The target is a YheU family protein from Pseudomonadota.

Target sequence: MAAFLDIPPLALSEEALEGLLEEFASRDGTDYGERERSLAEKVADLRSQLTRGELCLLFDQDSETWDLCPREEAHRLLQTQESPGDS

Starting nanobody, numbered sequentially along the chain: EVQLVESGGGVVQPGGSLRLSCAASGFTIEFINMYWYRQAAGIERELIAAIRVFPPIEYVDSVKGRFTISRDNSENTMYLQMNSLRAEDTGLYYCARKLKLRIDWYNLYTSYTSWGQGTLVTVSS

The two are predicted to dock like this:
Amino acid sequence: MAAFLDIPPLALSEEALEGLLEEFASRDGTDYGERERSLAEKVADLRSQLTRGELCLLFDQDSETWDLCPREEAHRLLQTQESPGDS
Amino acid sequence: EVQLVESGGGVVQPGGSLRLSCAASGFTIEFINMYWYRQAAGIERELIAAIRVFPPIEYVDSVKGRFTISRDNSENTMYLQMNSLRAEDTGLYYCARKLKLRIDWYNLYTSYTSWGQGTLVTVSS
């Protein structure tokens, strides 16, 4: 069974996606540099990165964990695991 | 702000039925693991039913066949249909959500649990 599912952002309602991004944004401690960004600014940034394909939304079925993963790493993970039915 | 509000509790005779509701706000229940717990006086909260992002639905043995968990994504509400109620089902019933996020790409996930205020179910003669 594949560990990671690639969840297209459009598969979530706007409210579900926004809520999930708020959870990630509120727990993001990587604000280096000039100023602390507001929650709304962090969410908008994440949504923008998802829309541009710079981030992918993954769900790890083994740990039941959500992950916002950079496109390059997500692509590598999904290719390596391939669907369990593909053998 | 995440909120869970339970309703539908009350006093019922043994063998009766109740339907509990858990209205969620501040998040969408569709892609979140959701749970019902109950707590009898002087006892720790007991997990009784779980509806997860993906199947299966799970029940503790003592409620299997009598209780049914479900959710309505359009109303953002989870339900617990309780049939064939017994005196030992008396207690405070809570809904809960558990969200697991990977905080750092290579770090362990962090689990976040949010609770409702509870709704009282009393099964008495």

Every structure and binding effect described here is computed rather than measured.

## Step 1: positions 54, 97 and 105

Per the model, Phe54Tyr/Arg97Asp/Trp105Tyr probably impairs recognition of the target severely. In the starting nanobody, Phe54 rests on target Leu5 and Phe59, Arg97 forms a salt bridge with target Glu23, and Trp105 lies against target Glu73. The variant cannot be placed reliably. Repulsion between Asp97 and target Glu23 is one possible cause, but no replacement is isolated. The starting design remains the parent, the best so far.

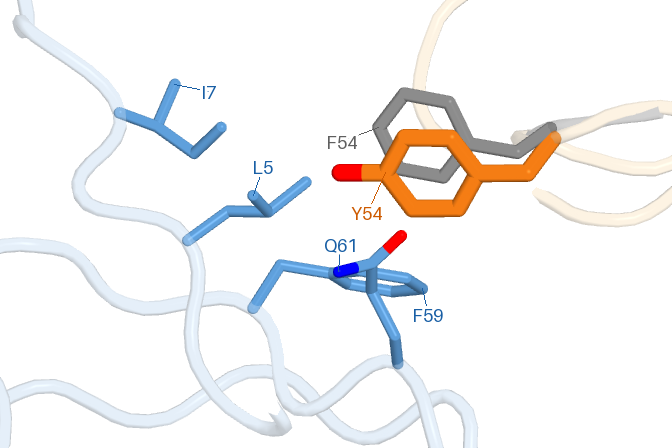
Phe54Tyr laid onto the earlier pose near target Leu5, Ile7 and Phe59, with the old side chain gray, the new one orange and target residues blue. Here and below, any dashes link polar atoms that lie close in one sampled model; some don't hold up in repeat predictions, and the text doesn't count them.

## Step 2: positions 103 and 112

The predicted effect of Ile103Phe/Tyr112Asp on binding is strongly favorable. In CDR3, Ile103 lies against target Arg27, whereas Phe103 reaches the hydrophobic target residues Phe24 and Leu68. Asp112 exchanges the tyrosine's hydrogen bond and packing with target Arg27 for a salt bridge, and binder Leu101 gains contact with target Arg27 and Trp66. Both nonpolar burial and charge pairing may contribute. This variant becomes the parent.

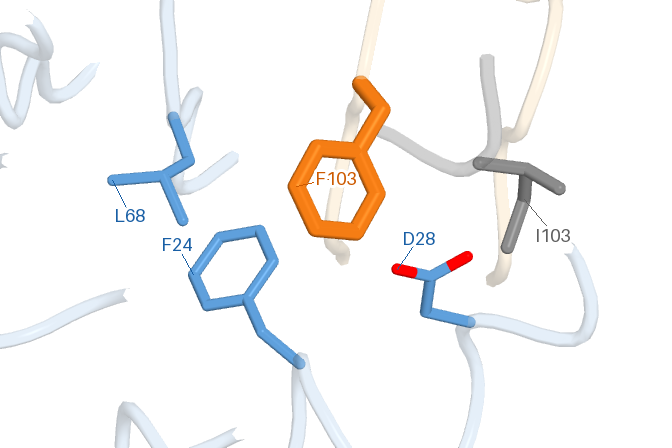
Ile103Phe near target Phe24, Asp28 and Leu68, with the old binder laid onto the new pose.

## Step 3: positions 31 and 101

Phe31Tyr/Leu101Val, compared with the parent, is predicted to roughly preserve affinity. In CDR1, Tyr31 retains the contacts with target Ala16 and Trp66 and adds Leu12. The shorter Val101 keeps target Phe24 but gives up Glu23, Arg27 and Trp66, while binder Leu108 settles against target Arg27, perhaps in compensation. Neither replacement is carried forward.

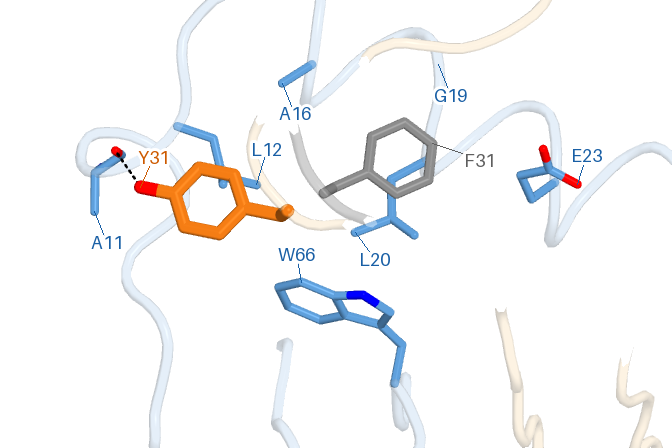
Phe31Tyr near target Leu12, Ala16 and Trp66.

## Step 4: positions 54, 101 and 102

The Phe54Ile/Leu101Tyr/Arg102Met variant is expected to engage the target far less strongly than the parent does. In the parent, Phe54 covers target Leu5, Ile7 and Phe59, Leu101 sits among target Glu23, Phe24, Arg27 and Trp66, and Arg102 pairs with target Asp60 and Asp67. No dependable complex emerges for the variant, so reduced aromatic packing, crowding and lost charge are all only candidate explanations. The parent is kept.

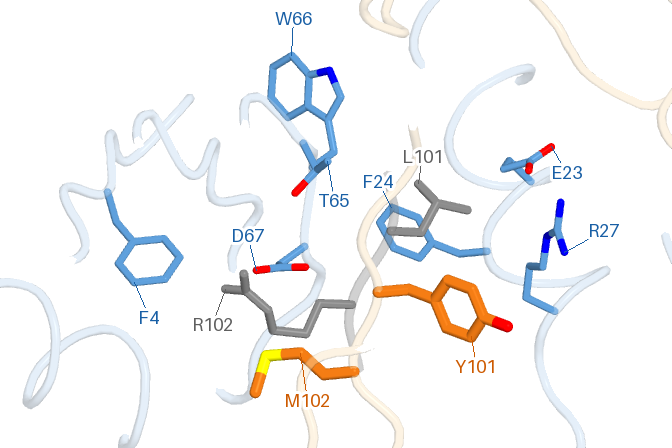
Arg102Met and Leu101Tyr near target Glu23, Phe24, Trp66 and Asp67.

## Step 5: positions 52 and 97

Arg52Leu/Arg97Lys is modelled as about as good a binder as the parent. In CDR2, Leu52 trades a salt bridge with target Glu64 for packing against that residue and target Phe59. Lys97 loses the bridge to target Glu23 but also escapes the like charge of target Arg27. Elsewhere, hydrogen bonds form to target Ser13 and Glu64, while binder Phe54 leaves target Leu5 and Phe59. Gains and losses plausibly cancel, and the parent stands.

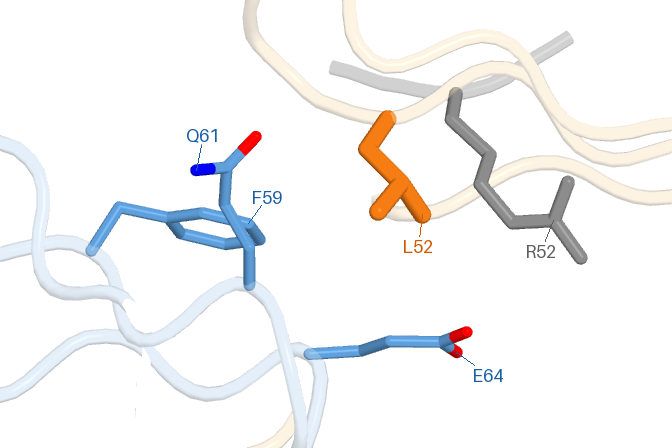
Arg52Leu beside target Phe59, Gln61 and Glu64.

## Step 6: positions 35 and 101

According to the model, Tyr35Glu/Leu101Tyr probably weakens recognition greatly. The parent's Tyr35 only grazes target Glu64, whereas its Leu101 lies between the target helix bearing Phe24 and the strand bearing Trp66. The variant has no trustworthy placement. Tyrosine may be too bulky for that space, although Glu35 could also repel target Glu64. Both replacements are dropped.

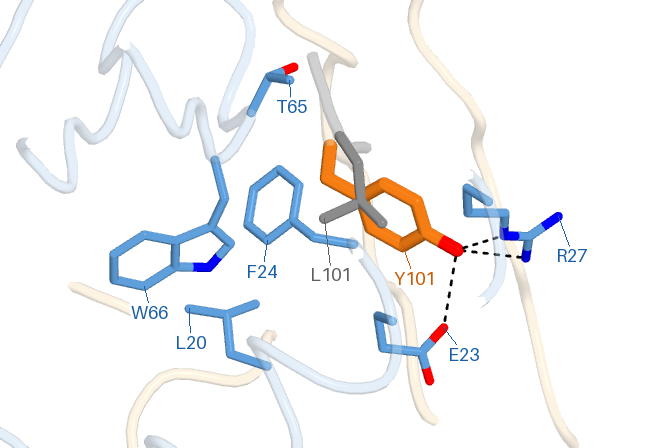
Leu101Tyr among target Leu20, Glu23, Phe24, Arg27 and Trp66.

## Step 7: positions 27 and 101

For Phe27Tyr/Leu101Phe, the computed effect on binding is strongly unfavorable. The binder's Phe27, in CDR1, makes only marginal contact with target Glu23, so suspicion falls on the more enclosed Leu101. As with tyrosine there, the binding mode becomes uncertain. Phenylalanine has no hydroxyl, which suggests that the ring itself fits poorly, although position 101 is never changed alone. The parent is retained.

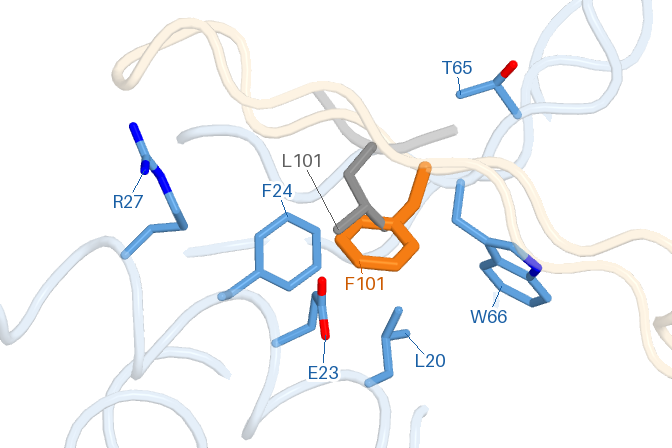
Leu101Phe among target Leu20, Glu23, Phe24, Arg27 and Trp66.

## Step 8: positions 55 and 104

Relative to the parent, Pro55Lys/Asp104Arg is predicted to enhance affinity greatly. Asp104 holds a negative charge close to target Asp67. Arg104 instead forms salt bridges with target Asp67 and Glu73, lies against Cys69 and makes a backbone hydrogen bond with Leu68. Lys55, replacing a proline with no lasting contact, merely brushes target Glu64. Charge reversal at 104 is therefore the likelier cause, apparently outweighing losses such as the bridge from binder Arg102 to target Asp60. Both replacements enter the new parent.

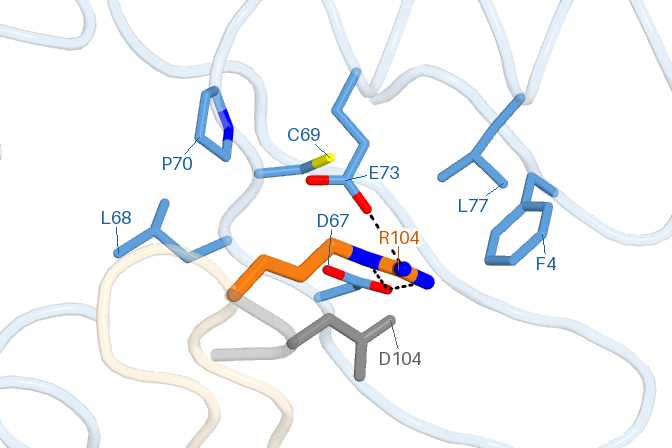
Asp104Arg beside target Asp67, Leu68, Cys69 and Glu73.

## Step 9: positions 31, 99 and 112

The Phe31Tyr/Leu99Ile/Asp112Glu variant is expected to engage the target about as strongly as the parent does. Each residue inherits its predecessor's partners: Tyr31 contacts target Leu12, Ala16 and Trp66, Ile99 rests on target Glu23, and Glu112 pairs with target Arg27. These sites seem to accept small changes of shape when the chemistry is conserved. The parent is unchanged.

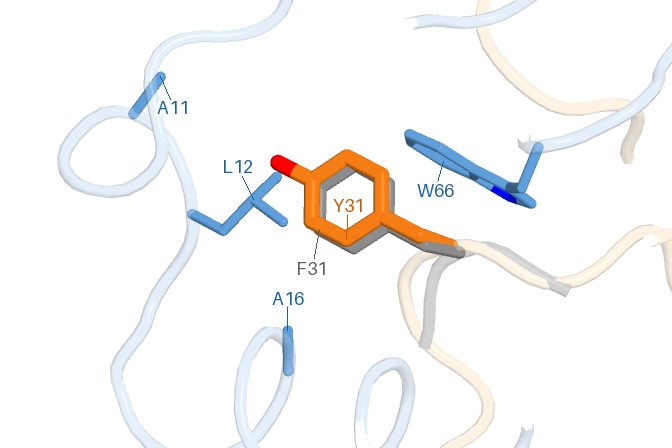
Phe31Tyr beside target Ala11, Leu12, Ala16 and Trp66.

## Step 10: positions 103 and 104

In the prediction, Phe103Met/Arg104His binds about as well as the parent. Met103 keeps target Phe24 but exchanges Leu46 and Leu68 for Asp28. His104 lacks the arginine's salt bridges, yet retains its packing and backbone bond and forms a hydrogen bond with target Asp67. The gain in step 8 may thus owe more to removing an acid and pairing with the strand than to positive charge itself. The variant is not adopted.

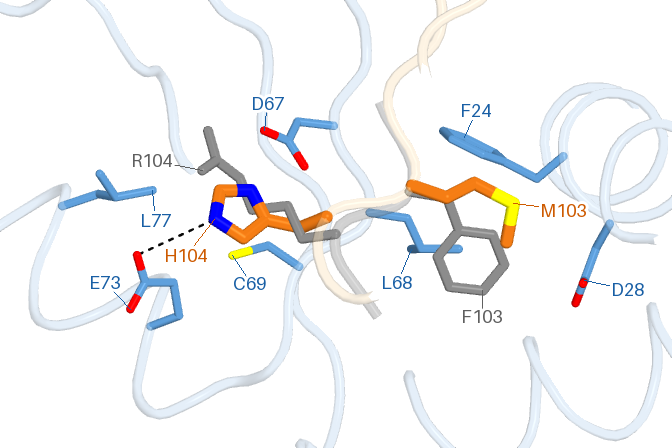
Arg104His and Phe103Met near target Phe24, Asp28, Asp67 and Glu73.

## Step 11: positions 106 and 112

Per the model, Tyr106Asp/Asp112Glu probably leaves recognition intact. Binder position 106 stays peripheral, skimming target Asp28 as tyrosine and target Thr30 as aspartate. Glu112 maintains the salt bridge with target Arg27, although its longer side chain approaches the like charge of target Glu23. Binder Arg104 also loses its backbone bond to target Leu68, without evident net cost. The parent stays in place.

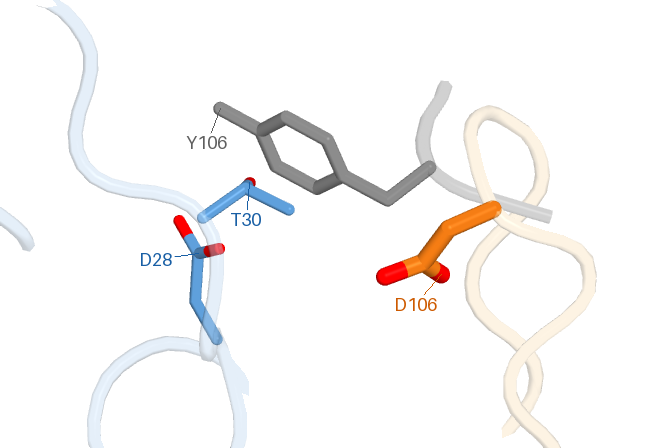
Tyr106Asp near target Asp28 and Thr30.

## Step 12: positions 99 and 102

The predicted effect of Leu99Tyr/Arg102Gly on binding is highly unfavorable. Tyr99 keeps the leucine's contact with target Glu23 and adds hydrogen bonds to it and to target Arg27. Gly102 preserves the backbone bonds to target Trp66 and Leu68 but loses the arginine's packing and salt bridge with Asp67. Next door, binder Phe103 withdraws from target Leu46 and Leu68. Glycine may loosen this stretch of CDR3, though a cost from Tyr99 cannot be excluded. Neither replacement is kept.

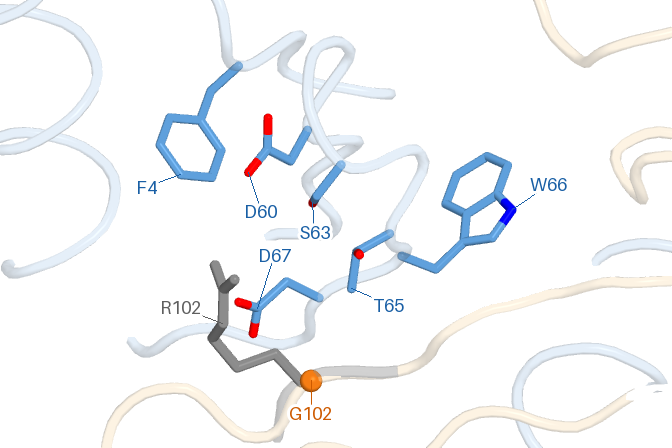
Arg102Gly near target Asp60, Thr65, Trp66 and Asp67.

## Step 13: positions 55, 103 and 106

Lys55Arg/Phe103Ile/Tyr106Leu, compared with the parent, is predicted to enhance affinity. Arg55 turns a glancing contact with target Glu64 into a salt bridge, and Leu106 sits against target Asp28, which the tyrosine scarcely reaches. Ile103, the starting residue, keeps target Phe24 but releases Leu46 and Leu68, which binder Trp105 now covers. Binder Tyr109 also gains target Thr65. The smaller residue at 103 may make room for the tryptophan, but the credit cannot be apportioned. This variant becomes the parent.

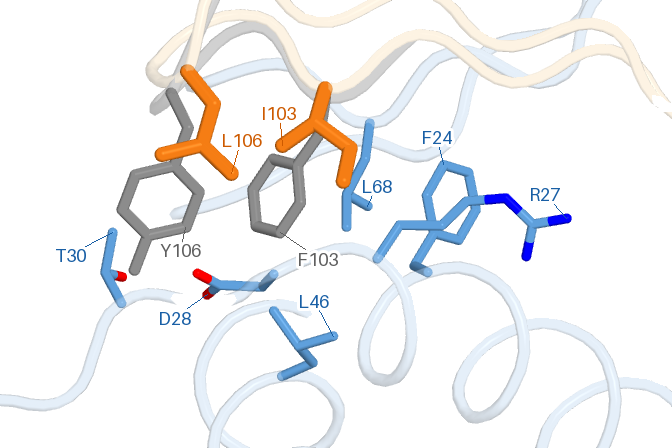
Phe103Ile and Tyr106Leu near target Phe24, Asp28, Leu46 and Leu68.

## Step 14: positions 53 and 106

The Val53Pro/Leu106Pro variant is computed to engage the target much less strongly than the parent does. Pro53 retains little of the valine's contact with target Phe59, and Pro106 loses target Asp28. Binder Arg102 and Arg104 both forfeit their backbone bonds to target Leu68. Because proline restricts backbone geometry, these wider losses suggest a distorted CDR3. The variant is set aside.

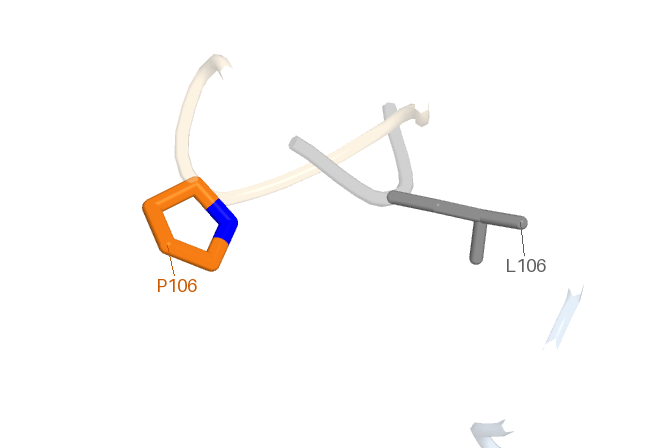
Leu106Pro, with the old binder laid onto the new pose and no target residue close enough to draw.

## Step 15: positions 97, 99 and 102

Arg97Tyr/Leu99Val/Arg102Gly is modelled as a far worse binder than the parent. Tyr97 and Val99 give up, respectively, the salt bridge and the packing with target Glu23. Gly102 again keeps its backbone bonds but loses contact with target Asp67. Binder Asp112 now lies near target Glu23, and binder Arg55 no longer pairs with target Glu64. Together with step 12, this suggests that the side chain at 102 matters, although the losses around target Glu23 may also count. The parent is retained.

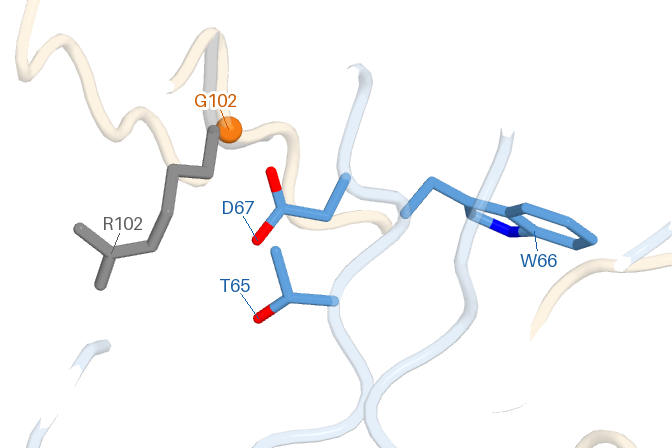
Arg102Gly beside target Thr65, Trp66 and Asp67.

## Step 16: positions 101 and 104

According to the model, Leu101Asp/Arg104Tyr probably impairs recognition severely. In the parent, Leu101 nestles against target Glu23, Phe24 and Arg27, and Arg104 bridges target Asp67 and Glu73. The variant yields no reliable complex. Burying a carboxylate beside target Phe24 and Glu23 is likely to be costly, and tyrosine cannot reproduce the arginine's charge pairing. Neither replacement is carried forward.

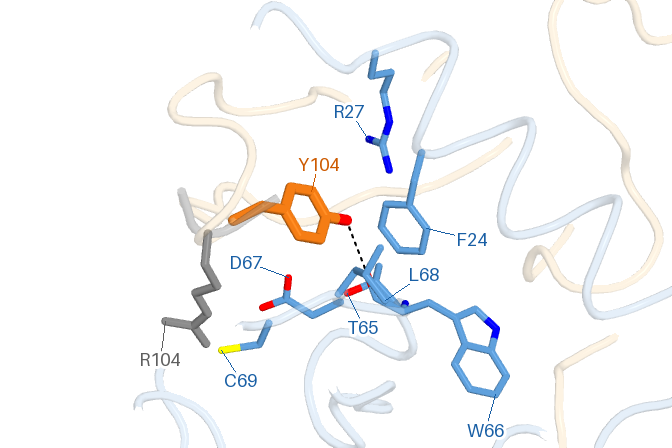
Arg104Tyr with target Trp66, Asp67, Leu68 and Cys69.

## What the predictions favor

The best design is that of step 13, which is predicted to bind far better than the start and differs from it by Pro55Arg/Asp104Arg/Tyr106Leu/Tyr112Asp.

Final sequence: EVQLVESGGGVVQPGGSLRLSCAASGFTIEFINMYWYRQAAGIERELIAAIRVFRPIEYVDSVKGRFTISRDNSENTMYLQMNSLRAEDTGLYYCARKLKLRIRWLNLYTSDTSWGQGTLVTVSS

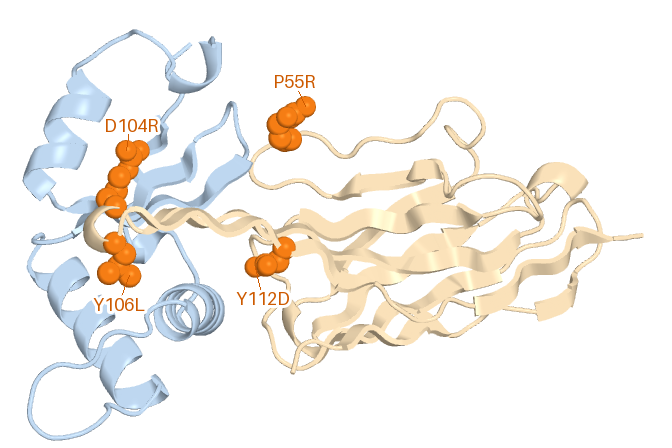
The whole final complex, with the target pale blue, the binder pale orange and side chains that differ from the start as orange spheres.

The predictions favor a CDR3 that runs alongside the target's strand, with binder Lys100, Arg102 and Arg104 making backbone hydrogen bonds to target Trp66 and Leu68. Nonpolar packing flanks this pairing. Binder position 101 suits a modest aliphatic residue, leucine or valine, against target Phe24. Position 103 accepts isoleucine, phenylalanine or methionine, and binder Trp105 can cover target Leu46 and Leu68. An aromatic residue at binder position 31 meets target Leu12, Ala16 and Trp66, while binder Val53 and Phe54 occupy the patch around target Phe59.

The favored charges complement the target: aspartate or glutamate at 112 facing target Arg27, arginine or histidine rather than an acid at 104 facing target Asp67, and possibly arginine at 55 facing target Glu64. The salt bridges from binder positions 52 and 97 appear replaceable when other contacts compensate.

Because every variant combines replacements, the warnings remain inferences. The predictions argue against aromatic or acidic residues at binder position 101, glycine at 102, and prolines introduced together at 53 and 106.